# Substitutions in a minibinder for a Bacteroidota aminotransferase

The target was an aminotransferase from Bacteroidota.

Target sequence: MKIISSSGKGNFKLIKNDDEVCELVYTNWFLEKAKAVLNGNNIEIKPKNIWTSKVDIFKNKSQIGDITFNLKGHMVIRLEKENGKEFNYLLKNKAKWKLRFEVFNESEAHQFSLNSVNKWTKLNYDYDVEMADYNSEFEIEELLIYCGYAANLYLAIISAV

Starting binder sequence: MDEYTRQLMEAGIDATREIIERKGEEHGIESLTATARTIEDDDGRLKLAILVFIRQKGSPDPFRVGKFEVKSDTVAEFREEWRANLELD

In silico complex, binder last:
């Protein structure tokens, strides 16, 4: 699977076997509000407010989770199933020769990675998805929407340094 | 950086601060900063954007409040556009 940038404003497509599965579109680029439709479900991702770093995740108008930063600067994606059970995924930046994010579950088991294809003139990147020992209660396509948004957040934040 | 770009950055910060103060949230904020960046629009053209960041007290990282593609030559119009976008709720 691939995450392909579809605009200079952060929109991206999920590509599986050369077919588009989903697109995340920023409906408000200024405030970083974004939407996607995945398997008939309406996903909305938006910051909680302008004075905190918490980002809320909605599915079919119901809040199902959020994205936050931990004390080490890693991003934590917290998701709820309909039964109220919570799952946490840790997104770690591995700054080496190119931009890379590694995604872990609560047991610190490596689930997958986003490996950038460098596009030096964009605010965001294309990513090749490298699967590890994926074992999750969520479809990979859904997690990739949240991780793609989180990657955009990370890139925006490091531009402040 | 030219004077126009500096004035746009200050306008973005000022508009953001005014809203934070109106909401009574200024006491949790450590700093406001801005940067100017070249971005690529949907047509592949290079455009100027202003980004404003808030650092909360006790937070290790700043977060971005907004980013605005500059389309006008007047700082006053840009400031109003910034303010209006922050009040879209």

All structures here were modeled, so every binding effect is a prediction rather than a measurement.

## E40Y and K67I

With E40Y and K67I, the binder ranked far lower than the starting sequence. Its K67 had rested against target W29 and formed a salt bridge with target E32, while its E40 made only glancing contacts. The design could not be placed reliably on the target, leaving its new contacts unknown.

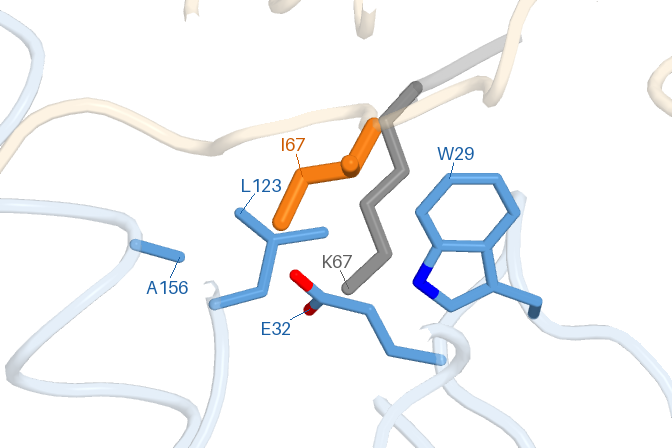
K67I beside target W29, E32, L123 and A156, with the old side chain gray, the new one orange and target residues blue. In every panel, a dashed line is a polar contact in that particular model; the text goes by what most predictions agree on, which may be fewer bonds.

## F63P and K67R

Pairing F63P with K67R left the ranking about level. In a binder loop, proline gave up phenylalanine's contacts with target W51, T52 and S53. Arginine, long and positive like lysine, kept the target W29 contact and E32 salt bridge.

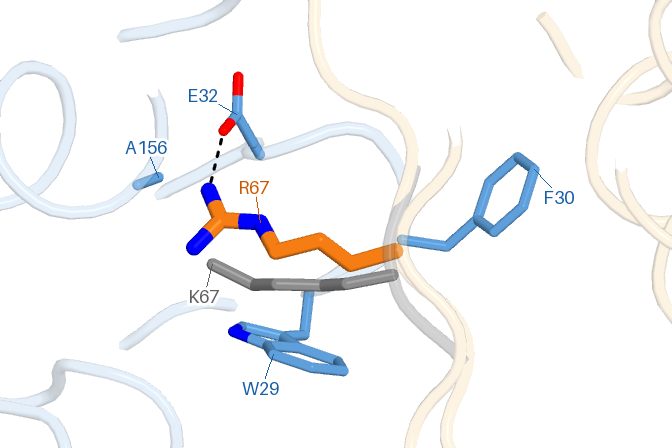
K67R with target W29, F30, E32 and A156.

## K67G

K67G alone was predicted to impair binding. No dependable bound arrangement emerged, but glycine offers neither a hydrocarbon stem for target W29 nor a charge for E32, and may also loosen the binder's third strand.

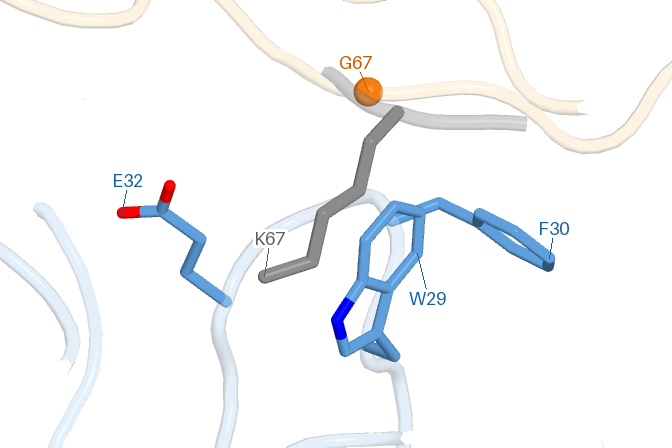
K67G near target W29, F30 and E32.

## Q56F and F63P

Q56F with F63P made little difference in silico. On the binder's second strand, phenylalanine traded a hydrogen bond to the target W51 backbone for nonpolar contact with that residue. Binder P62 gained contacts with target S53 and F69, perhaps offsetting the ring lost next door.

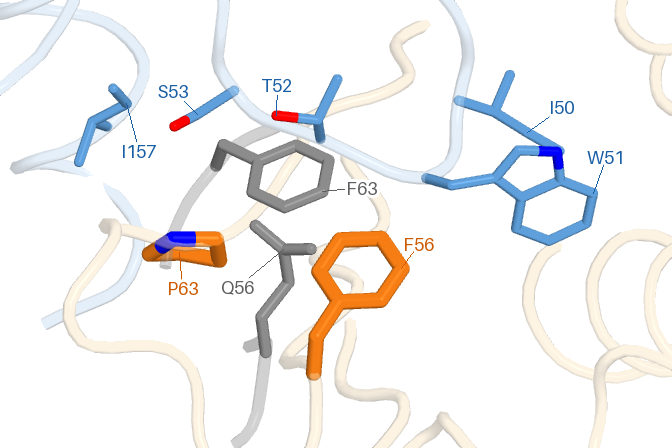
F63P and Q56F with target I50, W51, T52, S53 and I157.

## F68A

F68A outperformed the start in silico and became the parent sequence, the base for subsequent substitutions and comparisons. Both side chains at this third-strand position touched target F30, so the contacts do not explain the predicted gain.

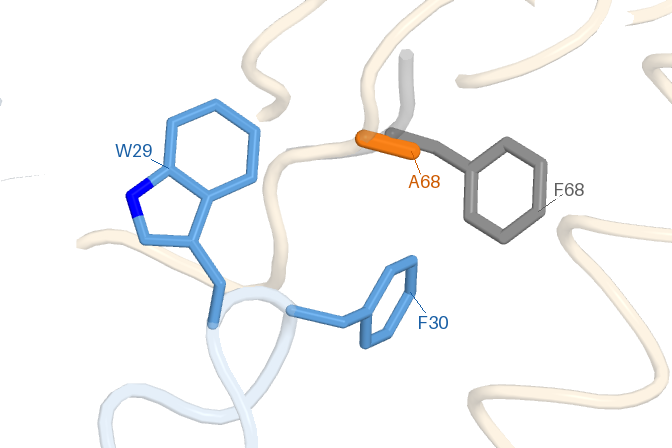
F68A beside target W29 and F30.

## K23A and K67T

The design carrying K23A and K67T ranked lower. Alanine in the binder's first helix still reached target W51. Threonine retained the target W29 contact and a backbone hydrogen bond with F30, but lost the E32 salt bridge, a plausible cost that this pair does not isolate.

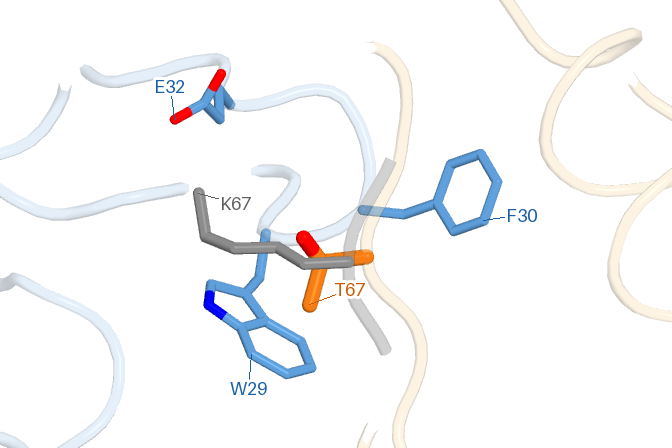
K67T with target W29, F30 and E32.

## I19F and D89A

Together, I19F and D89A gave a predicted gain, and both entered the parent sequence. In the binder's first helix, isoleucine had only grazed target W51, whereas the larger phenylalanine settled against target I50. Alanine removed a charged side chain from the binder's C-terminus and stayed marginally in touch with target L31. Either substitution could be responsible.

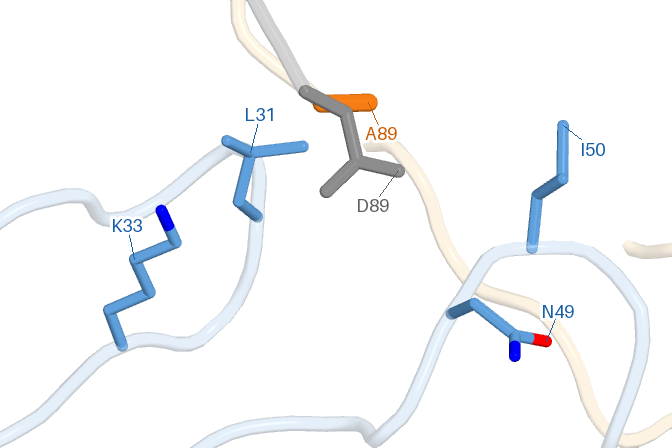
D89A near target L31, K33, N49 and I50.

## K67V and N85M

K67V plus N85M was computed to be strongly unfavorable. Methionine in the binder's second helix met target F30, as asparagine had. Valine stayed against target W29 but could not pair with E32, again suggesting that the charge mattered.

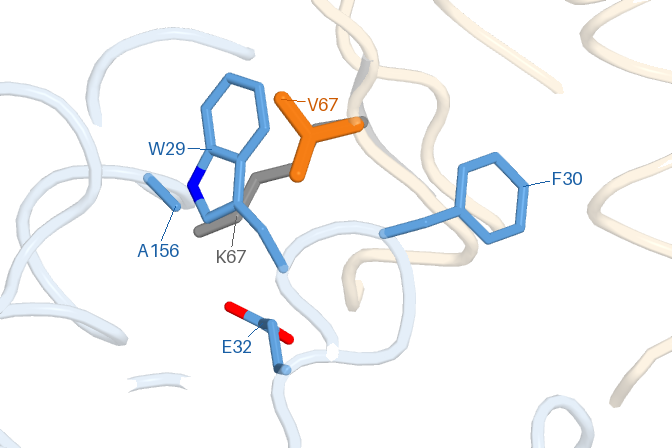
K67V beside target W29, F30, E32 and A156.

## V65F and E69Q

The third-strand substitutions V65F and E69Q underperformed in silico. Valine's contact with target E32 gave way to a phenylalanine that merely brushed target F30. Glutamine replaced the salt bridge to target K9 with a hydrogen bond, probably a weaker attraction.

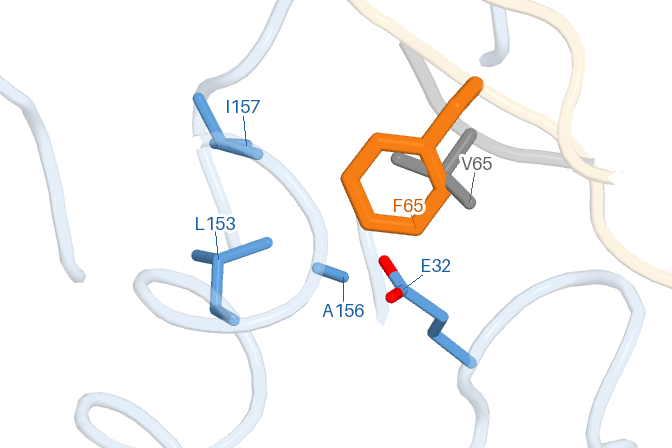
V65F with target E32, L153, A156 and I157.

## A68E and E69K

A large predicted loss followed A68E and E69K. Binder position 68 remained at the fringe of target W29 and F30. At position 69, the salt bridge to target K9 became a close meeting of positive charges. Repulsion is a likely explanation, even though binder D42 picked up a bridge to that lysine.

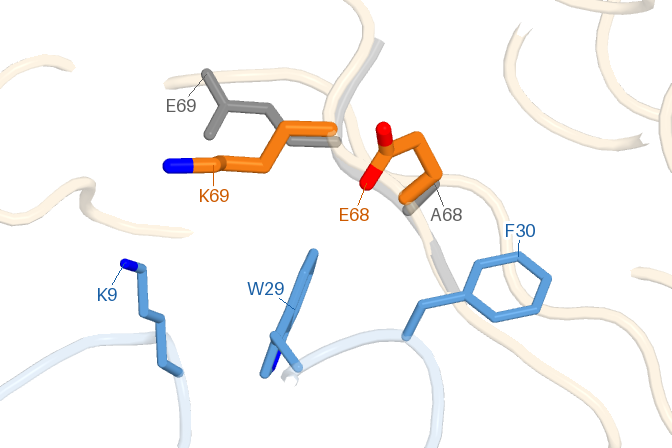
E69K and A68E near target K9, W29 and F30.

## I20V

I20V ranked about even with the parent sequence and was not kept. Valine in the first helix still contacted target W51, so isoleucine's extra carbon appeared dispensable.

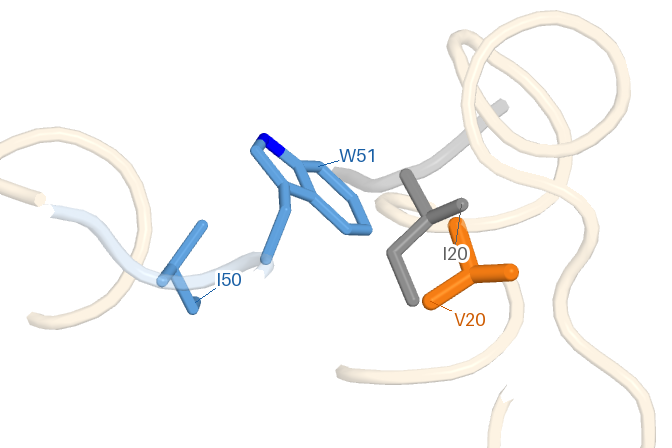
I20V beside target I50 and W51.

## F53E

On its own, F53E was predicted to impair binding severely. The second-strand phenylalanine had covered A156, I157 and A160 on a target helix, which glutamate hardly reached. This nonpolar patch probably offers nothing to compensate a charged side chain for losing water.

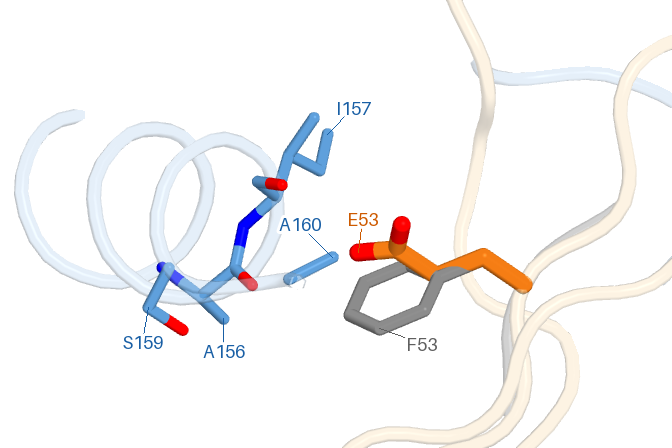
F53E with target A156, I157, S159 and A160.

## G28K and F63P

Combining G28K with F63P ranked higher, making this the parent sequence. Binder loop position 28 had no persistent target contact before or after. Proline again surrendered target W51, T52 and S53, while binder R64 gained target T52 and binder V65 gained target I157. Because earlier designs containing F63P were neutral, proline cannot simply take the credit.

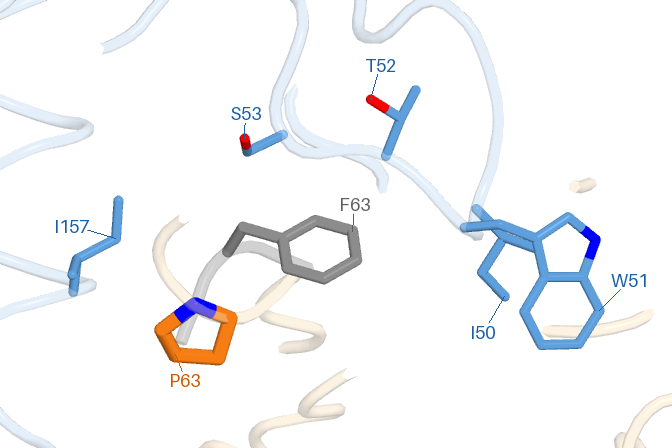
F63P near target I50, W51, T52, S53 and I157.

## R37I and K67F

R37I with K67F underperformed by a wide margin in silico. On the first strand, isoleucine touched target L123 but lost arginine's hydrogen bond to the target S159 backbone. Phenylalanine met target K9, W29 and L123 without bridging to E32. The added nonpolar contacts apparently could not replace the polar ones.

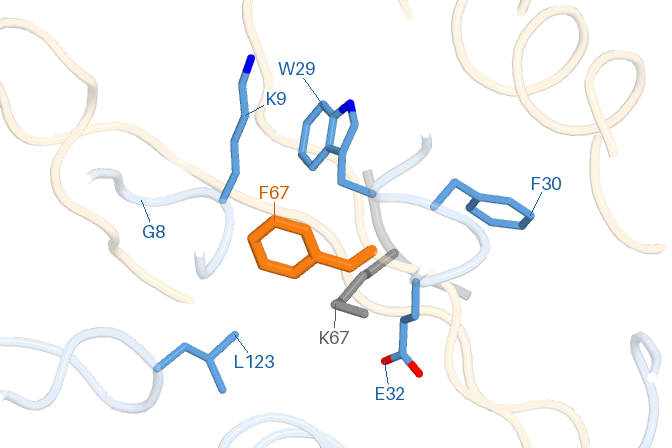
K67F with target G8, K9, W29, F30, E32 and L123.

## V65Y and A89G

V65Y and A89G were computed to be unfavorable together. Tyrosine kept valine's contact with target I157, added L153 and A156, and hydrogen-bonded to E32. However, glycine lost alanine's contact with target I50, and binder R37 and R64 lost hydrogen bonds to the target backbone. Those losses may have outweighed the local additions.

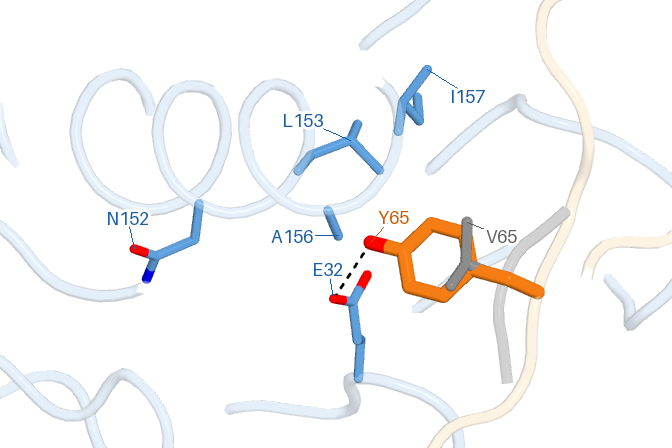
V65Y beside target E32, N152, L153, A156 and I157.

## Q56D and E69K

The Q56D and E69K design ranked far lower. The shorter aspartate lost glutamine's hydrogen bond to the target W51 backbone and found no lasting partner. Lysine again put a positive charge beside target K9 in place of a salt bridge. Both could have contributed.

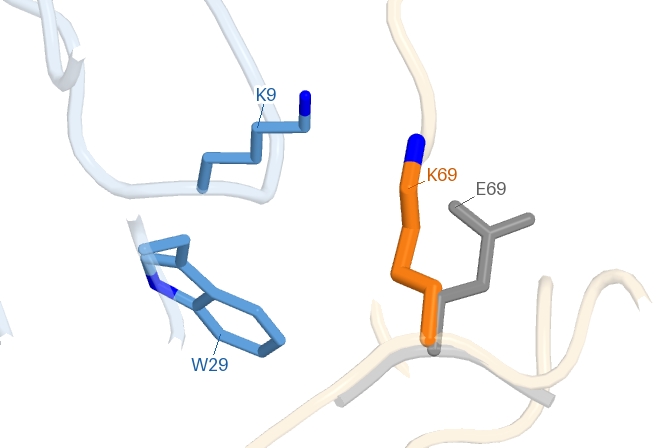
E69K near target K9 and W29.

## E40K and G66L

E40K and G66L were predicted to improve binding and joined the parent sequence. First-strand position 40 exchanged a backbone hydrogen bond with target G8 for contact with W120. On the third strand, glycine had scarcely reached target F30, while leucine lay against both F30 and I50. Covering those hydrophobic side chains plausibly helped, though neither substitution was tried alone.

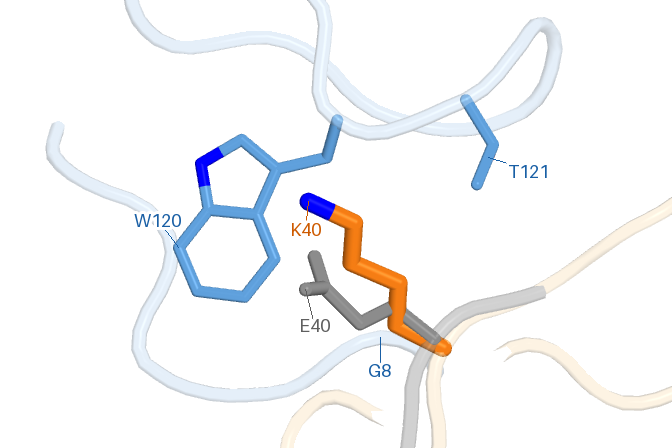
E40K with target G8, W120 and T121.

## L51R and L66D

Introducing L51R and L66D produced a large predicted loss. Second-strand arginine hydrogen-bonded to target S159 but abandoned leucine's contact with L123. Aspartate kept target F30 and lost I50. Both placed charge where leucine had met nonpolar surface, probably a poor exchange.

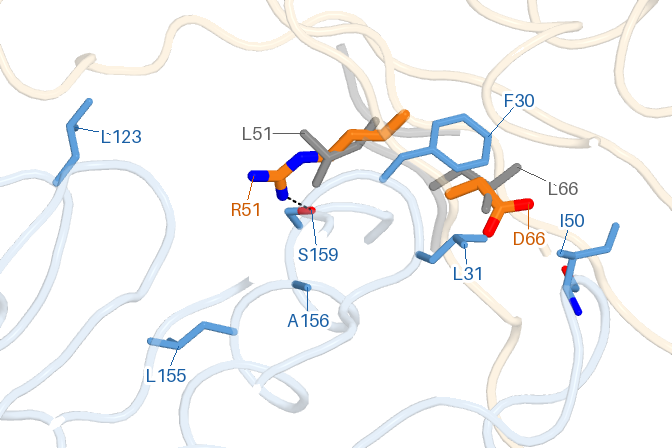
L51R and L66D with target F30, L31, I50, L123, L155, A156 and S159.

## The resulting binder

The best design carried I19F, G28K, E40K, F63P, G66L, F68A and D89A. It ranked far higher than the start, with a confidently modeled interface.

Final sequence: MDEYTRQLMEAGIDATREFIERKGEEHKIESLTATARTIKDDDGRLKLAILVFIRQKGSPDPPRVLKAEVKSDTVAEFREEWRANLELA

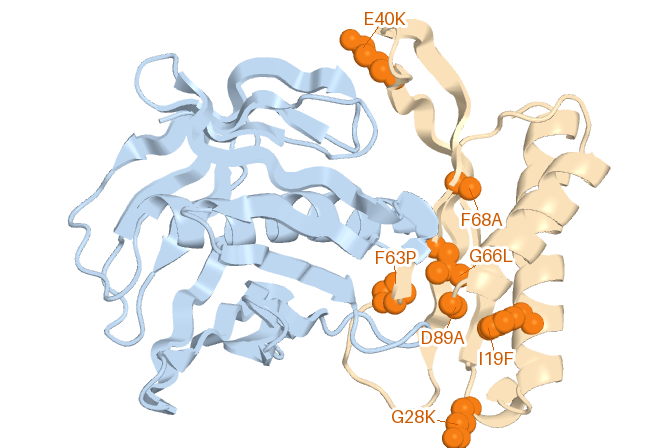
The final complex, with the target pale blue, the binder pale orange and side chains that differ from the start as orange spheres.

## What this target wants from a binder

The predictions favor complementary charges on the binder's third strand. Position 67 suits lysine or arginine, whose stem can lie against target W29 while the tip pairs with E32. Position 69 suits glutamate, opposite target K9.

They also favor nonpolar side chains over nonpolar target surface, most clearly phenylalanine at binder position 53, against the target helix around A160. Paired substitutions lend less direct support to binder F19 near target I50 and W51, binder L66 against target F30 and I50, binder L51 against target L123, and a compact valine at position 65. Alanine is preferred to phenylalanine at position 68.

In the final model, binder R37, Q56 and R64 hydrogen-bonded to the target backbone, and binder W82, N85 and L86 gathered around target F30, although their individual contributions were not isolated.

The predictions argue against removing the positive charge at binder position 67, reversing the charge at 69, or putting charged side chains at the hydrophobic positions 51, 53 and 66.